Designing a nanobody against IbaG/YrbA

The target is the acid stress-induced BolA-like protein IbaG/YrbA from Permianibacter: MAISVEALQQRVQQAFPGDSVNATGDGYHFQLTVVSERFDGLRTVQRQQKVYAIVNDWIANGELHALTMKTLTPSEAAS

The starting nanobody, numbered sequentially along its chain, is: QVQLQESGGGLVQAGGSLRLTCALSERDSSIQILGWFRQPPGKEREFVASLILSSGTTHYTDSVKGRFTISRDNAENTLYLQMNSLKTEDTAVYYCAAFLFRPGDEAELKWYWGQGTQVTVSS

In silico complex, binder last:
Amino acid sequence: MAISVEALQQRVQQAFPGDSVNATGDGYHFQLTVVSERFDGLRTVQRQQKVYAIVNDWIANGELHALTMKTLTPSEAAS
Amino acid sequence: QVQLQESGGGLVQAGGSLRLTCALSERDSSIQILGWFRQPPGKEREFVASLILSSGTTHYTDSVKGRFTISRDNAENTLYLQMNSLKTEDTAVYYCAAFLFRPGDEAELKWYWGQGTQVTVSS
């Protein structure tokens, strides 16, 4: 069974309290944008690995089929 | 582009066993998880089993736990599904699958499937 956009939103938001998290999707492909100062000093792949770790179980059990993500600092998001 | 080729399907009596094989066409460091899905007649494709490459951790759908085993031969770039104690409910097209993580400005995380191999379990 596929996850819902709401479940994705809530789980990622819990991992990034106080940060901007936006999840959208159609039940098959999902899009996620996370804006967090916790990404400061991290390369893009490191940021994306942190987000991947949050949803890895859903991926491994087939509930999340496809995801694209953007991982920005607040400074990057304001540009 | 990763290509997945399944083999080993066929007709088997209930209670029997089959071993499915999946050859991966090339090594791709983007692959994070290998797995098997299946599509029963008239139903949507469903998850069967997965193997996380970094940890070796496996996951199984409840209906196959204790009967199916996913395993891998890294040297031969090959994934297996050992299916024991087969039931008529296991009848489906079985797909080898790979989950890729491609980092970038917009990272892409996605499952890819092969062409499938038919497994038919008769009573």
């Amino acid at each position: 069974m596929a996850i819902s956009v709401e479940a994705l939103q809530q789980r990622v938001q819990q991992a990034f309290p106080g940060d901007s998290v936006n999840a959208t999707g159609d039940g098959y492909h999902f899009q996620l944008t996370v804006v967090s100062e916790r990404f400061d000093g991290l390369r893009t792949v490191q940021r994306q690995q942190k987000v991947y770790a949050i949803v890895n179980d859903w991926i491994a059990n087939g509930e999340l089929h496809a995801l694209t993500m953007k991982t920005l600092t607040p400074s990057e998001a304001a540009s | 582009q990763v290509q997945l080729q399944e083999s080993g399907g066929g007709l088997v009596q209930a209670g029997g066993s089959l071993r499915l094989t999946c050859a991966l066409s090339e090594r791709d460091s983007s692959i994070q998880i290998l797995g098997w899905f299946r599509q029963p007649p008239g139903k949507e494709r469903e998850f069967v089993a997965s193997l996380i490459l970094s940890s070796g951790t496996t996951h199984y759908t409840d209906s196959v736990k204790g009967r199916f085993t996913i395993s891998r031969d890294n040297a031969e770039n090959t994934l297996y599904l050992q299916m024991n104690s087969l039931k008529t409910e296991d009848t489906a097209v079985y797909y080898c699958a790979a989950f890729l993580f491609r980092p970038g400005d917009e990272a892409e995380l996605k499952w890819y499937w092969g062409q499938g191999t038919q497994v038919t379990v008769s009573s």

Every structure and outcome here is a computer prediction of the interface, and none is a laboratory measurement.

The first round puts isoleucine in place of Trp111 in CDR3 of the starting nanobody, which is the template until another design outranks it. The tryptophan rests against target His65 and hydrogen bonds to the backbones of target Ile59 and His65. Predicted affinity falls steeply, and the nanobody can no longer be placed reliably on the target. Isoleucine has neither a broad ring nor a side-chain hydrogen bond donor, and either loss could matter.

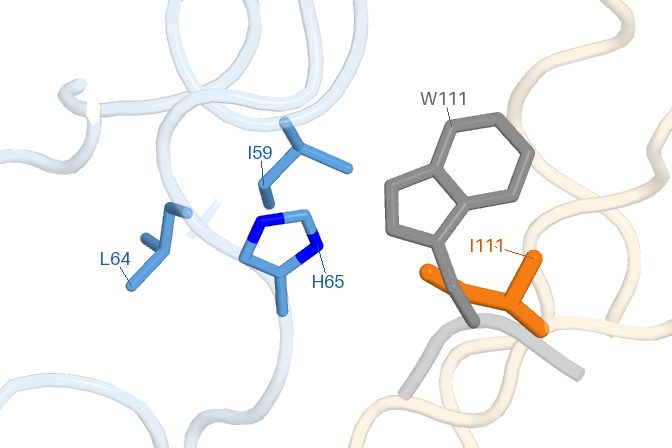
Isoleucine (orange) in place of binder Trp111 (gray), with target Ile59, Leu64 and His65 in blue. The close-ups each come from a single predicted structure, whose polar contacts are dashed; the text goes by what most predictions agree on, which may be fewer bonds.

Next comes valine in place of Leu109 in CDR3. The leucine nestles among target Tyr52, Leu67 and Met69, while its backbone hydrogen bonds to that of Leu67. This design scores far below the template and has no dependable binding geometry. Valine is also hydrophobic, but it is shorter and branches closer to the backbone, so it probably cannot fill the same space.

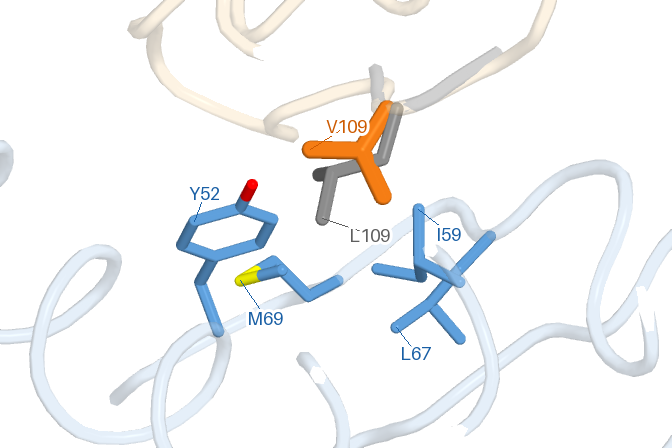
Valine in place of binder Leu109, near target Tyr52, Ile59, Leu67 and Met69.

The third round tries valine in place of Ala107, a CDR3 residue that touches target Gln48 and pairs its backbone with that of target Met69. The change is predicted to be very harmful, leaving the arrangement of the complex uncertain. Backbone pairing holds two chains close together, and there may be no room for valine's extra methyl groups.

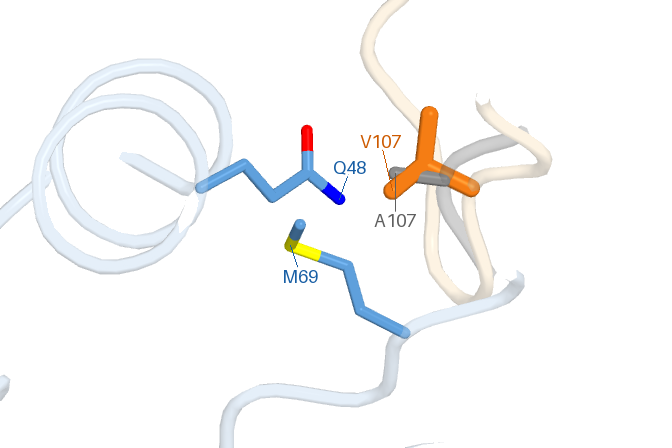
Valine in place of binder Ala107, beside target Gln48 and Met69.

Arginine in place of Leu109 alters the contact with target Tyr52, Leu67 and Met69 in another way. The design ranks much worse, again without a trustworthy model of the complex. Arginine has the reach that valine lacks, but burying its charge among nonpolar groups would be costly. The site seems to need both the shape and the hydrophobicity of leucine.

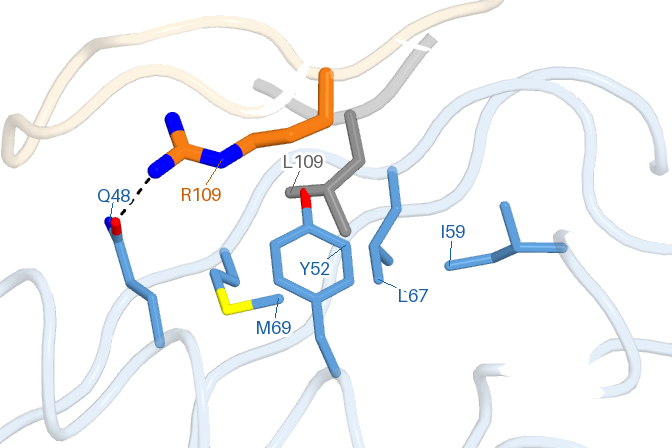
Arginine in place of binder Leu109, near target Gln48, Tyr52, Ile59, Leu67 and Met69.

The following round puts serine in place of Lys110, a CDR3 residue lying against target Ala66. Predicted affinity rises, and this design becomes the template. Serine keeps the Ala66 contact, so a long, charged side chain appears unnecessary for it. The contacts do not explain the gain itself.

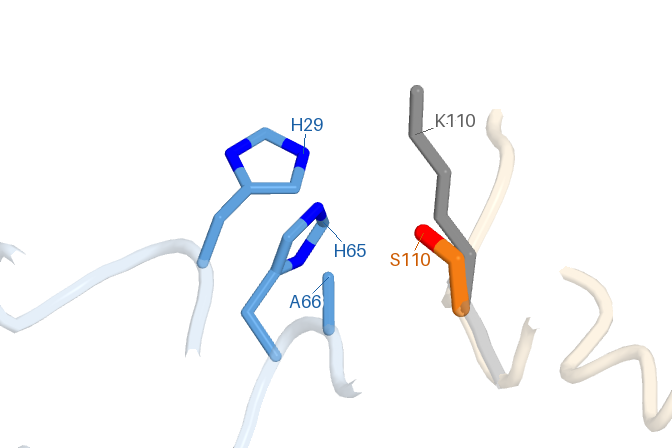
Serine in place of binder Lys110, near target His29, His65 and Ala66.

Now phenylalanine goes in place of Glu106 in CDR3, which in the current template touches target Thr68 and Lys70. Predicted affinity decreases sharply. The ring still meets Lys70 but loses Thr68, and binder Ala107 gains a contact with target Met69. A negatively charged side chain plausibly suits a hydroxyl and a positively charged lysine better than a nonpolar ring does.

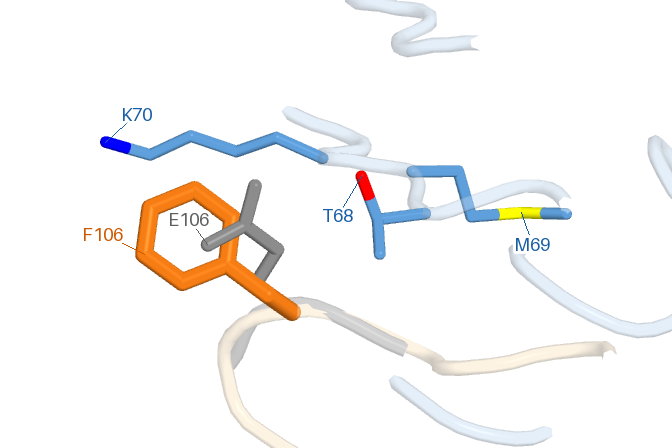
Phenylalanine in place of binder Glu106, near target Thr68, Met69 and Lys70.

Round seven places arginine in place of Gly104, whose backbone hydrogen bonds to target Gln48 from CDR3. The result scores well below the template, by a large margin. The hydrogen bond survives and binder Ala107 picks up target Met69, so the contacts offer no clear cause. Glycine allows backbone angles that other residues find strained, and the loop may rely on that freedom.

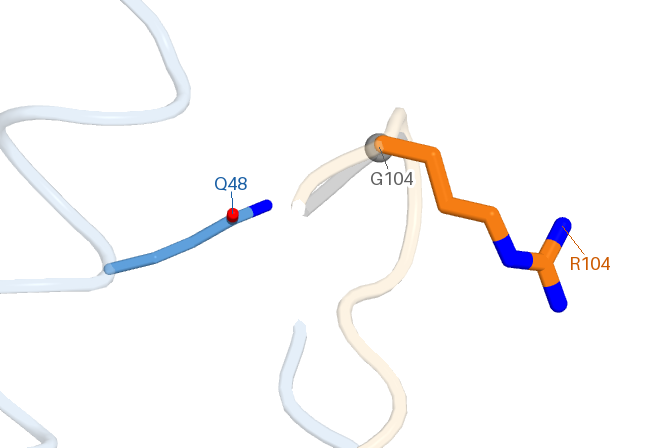
Arginine in place of binder Gly104, beside target Gln48.

The next change is glutamate in place of Phe101, a CDR3 ring spread across Gln48, Gln49 and Tyr52 on a target helix. Predicted affinity drops heavily, and no reliable placement of the nanobody emerges. A flat ring can cover both tyrosine and the nonpolar parts of glutamine side chains. Glutamate probably covers less and brings a charge that this patch cannot balance.

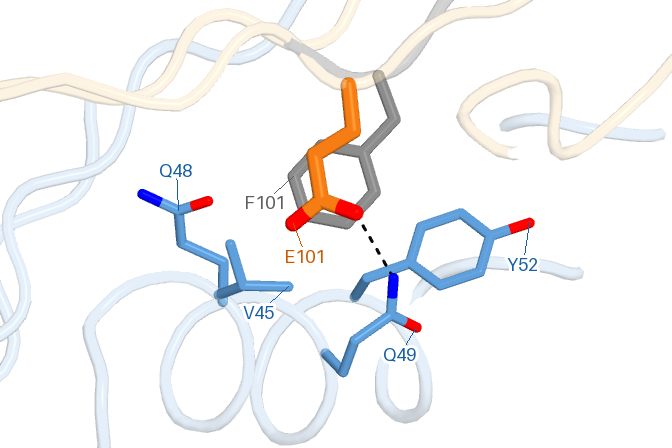
Glutamate in place of binder Phe101, near target Val45, Gln48, Gln49 and Tyr52.

In CDR2, tyrosine goes in place of Ile52, which touches target Ala60. The change is predicted to be harmless but no help, so isoleucine stays. The tyrosine only grazes target Asn56 and Ala60. Elsewhere, binder Phe37 gains target Asn61, binder Trp111 settles against target Ile59, and binder Glu44 hydrogen bonds to the backbone of target Met1. Meanwhile binder Ile33 and Phe47 lose target Ala60, and Phe47 also loses target Gly62. These gains and losses may roughly cancel.

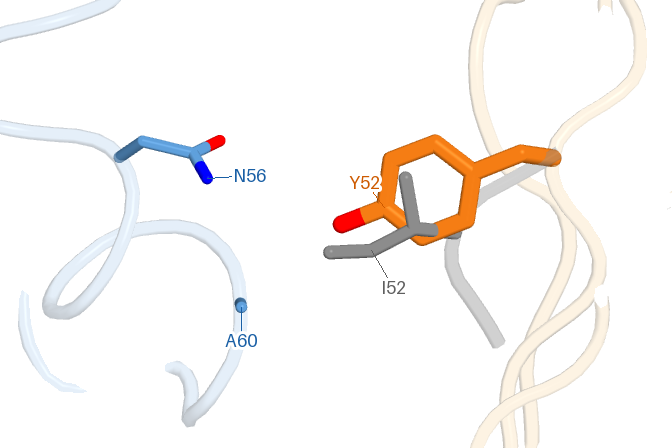
Tyrosine in place of binder Ile52, near target Asn56 and Ala60.

Round ten puts asparagine in place of Gly104, the residue whose backbone bonds to target Gln48. This design ranks far worse than the template. The hydrogen bond persists, but binder Phe101 loses its contact with target Tyr52. Since both a long side chain and a modest one do badly here, the likely need is for glycine's small size or flexibility, which may help position the nearby ring.

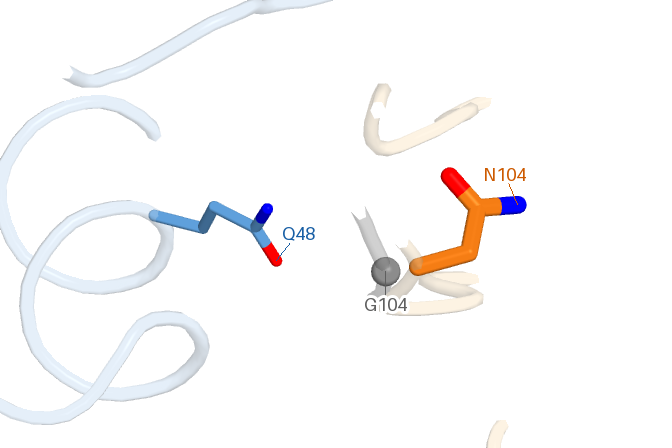
Asparagine in place of binder Gly104, beside target Gln48.

Isoleucine in place of Glu108 changes a CDR3 residue that only brushes target Leu67 and Thr68. Predicted affinity holds about steady, and the template keeps its glutamate. Isoleucine makes the same faint contacts, while binder Glu106 gains a hydrogen bond to target Thr68. Side chains alternate direction along an extended backbone, so this one probably points mostly away from the target while its neighbors face it.

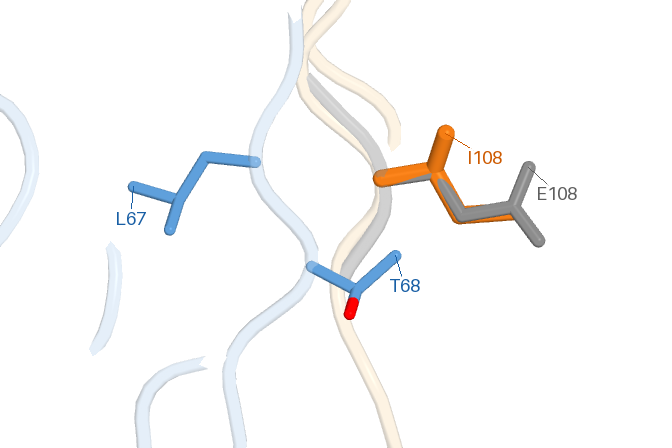
Isoleucine in place of binder Glu108, near target Leu67 and Thr68.

The next round tries arginine in place of Trp111, which lies against target His65 and bonds to the backbones of target Ile59 and His65. It is predicted to be severely harmful, and the binding geometry becomes uncertain. Arginine can donate hydrogen bonds and isoleucine is hydrophobic, yet neither substitutes for tryptophan. That suggests the large, rigid ring itself matters.

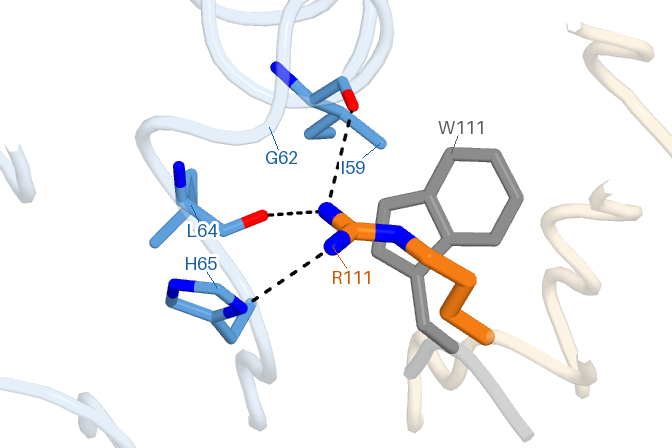
Arginine in place of binder Trp111, near target Ile59, Gly62, Leu64 and His65.

In CDR1, valine goes in place of Ile33, which in this template touches target Ala60. Predicted affinity increases, and the valine is carried forward alongside Ser110. It makes only glancing contact with target Tyr52 and Ile59. Binder Gln32 regains the contact with target Tyr52 that it had at the start, while binder Trp113 loses target Tyr28. Removing a methyl group may let CDR1 sit more comfortably against the target helix.

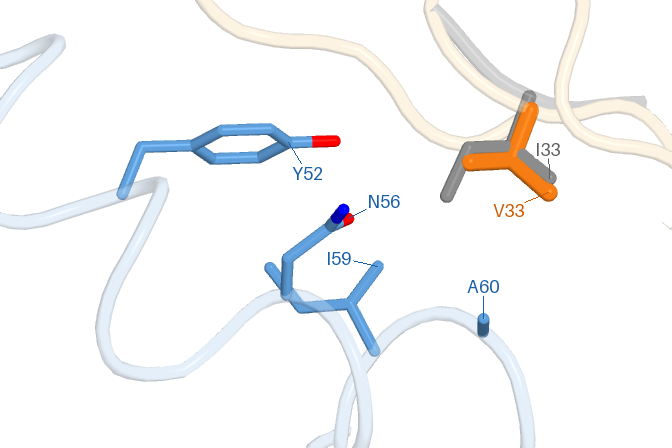
Valine in place of binder Ile33, near target Tyr52, Asn56, Ile59 and Ala60.

Lysine in place of Ser110 then restores the original residue next to target Ala66. The design ranks about level with the template, so serine stays. Lysine makes the same Ala66 contact. Serine's earlier advantage does not reappear with binder Val33 present, which suggests that it depends on context or is not robust.

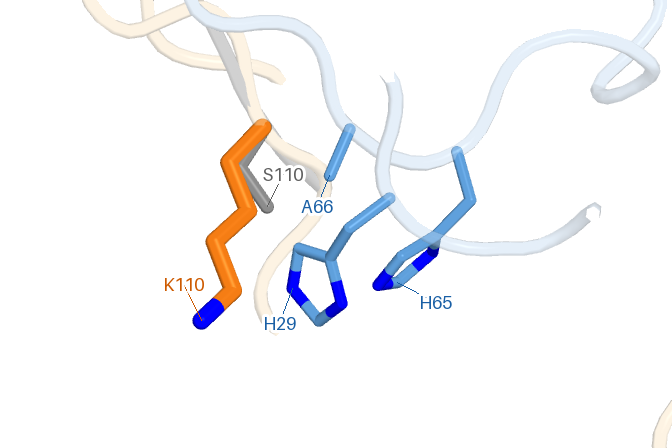
Lysine in place of binder Ser110, near target His29, His65 and Ala66.

Another round puts arginine in place of Gln32, the CDR1 residue resting on target Tyr52. The change is predicted to be helpful and joins the template. Arginine keeps the same partner. Its flat, positively charged end can interact favorably with an aromatic ring, which could explain the gain, though the contact alone does not establish that geometry.

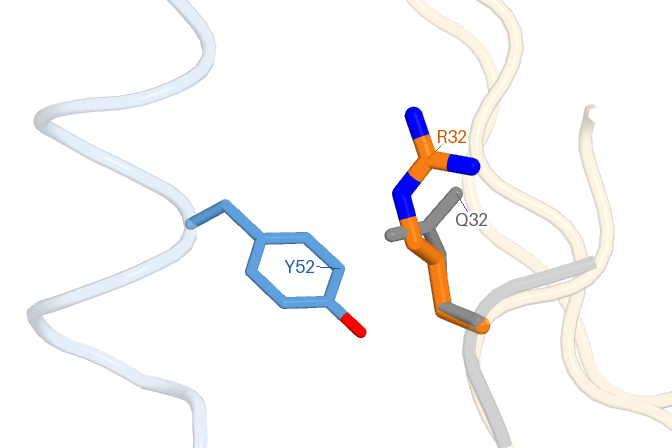
Arginine in place of binder Gln32, beside target Tyr52.

Threonine in place of Leu109 returns to the side chain held among target Tyr52, Leu67 and Met69. The design scores far below the template, and its position on the target is unresolved. Threonine is short like valine and also polar. Together, the variants at this position point to a site that needs leucine's reach without any polarity.

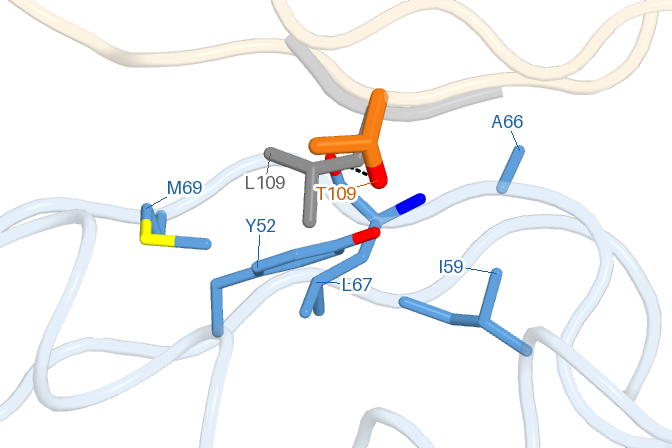
Threonine in place of binder Leu109, near target Tyr52, Ile59, Ala66, Leu67 and Met69.

The best design overall has arginine in place of Gln32, valine in place of Ile33 and serine in place of Lys110. It ranks far better than the starting nanobody, and its interface is predicted with confidence. Its sequence is: QVQLQESGGGLVQAGGSLRLTCALSERDSSIRVLGWFRQPPGKEREFVASLILSSGTTHYTDSVKGRFTISRDNAENTLYLQMNSLKTEDTAVYYCAAFLFRPGDEAELSWYWGQGTQVTVSS

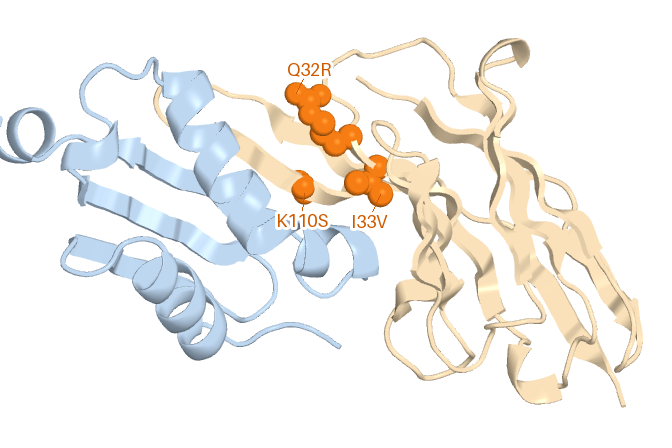
The final complex, with the target in pale blue, the binder in pale orange and the side chains that differ from the start as orange spheres.

The predictions favor a binder whose CDR3 runs along the target's strand, with binder Ala107, Leu109 and Trp111 pairing backbone to backbone with target Met69, Leu67 and His65. Those positions prefer a tiny side chain at 107, leucine at 109 and tryptophan at 111. On the target helix, the predictions favor binder Phe101 over Gln48, Gln49 and Tyr52, with binder Gly104 bonding to Gln48. Binder Glu106 is preferred to a nonpolar ring beside target Thr68 and Lys70.

Binder Phe47, Ser50, Ile52 and His59 gather around target Ala60, and binder Phe99 and Pro103 add contacts with the target's helices, though of these only position 52 was varied. It tolerates tyrosine, just as binder position 108 tolerates isoleucine. The predicted gains come from the margins of the interface: arginine at binder position 32 against target Tyr52, a smaller hydrophobic residue at 33 and, less consistently, serine at 110. In the binder's core contacts, the predictions argue against adding bulk at 104 or 107, shortening the side chain at 109, giving up the ring at 111, or introducing charge at 101 or 109.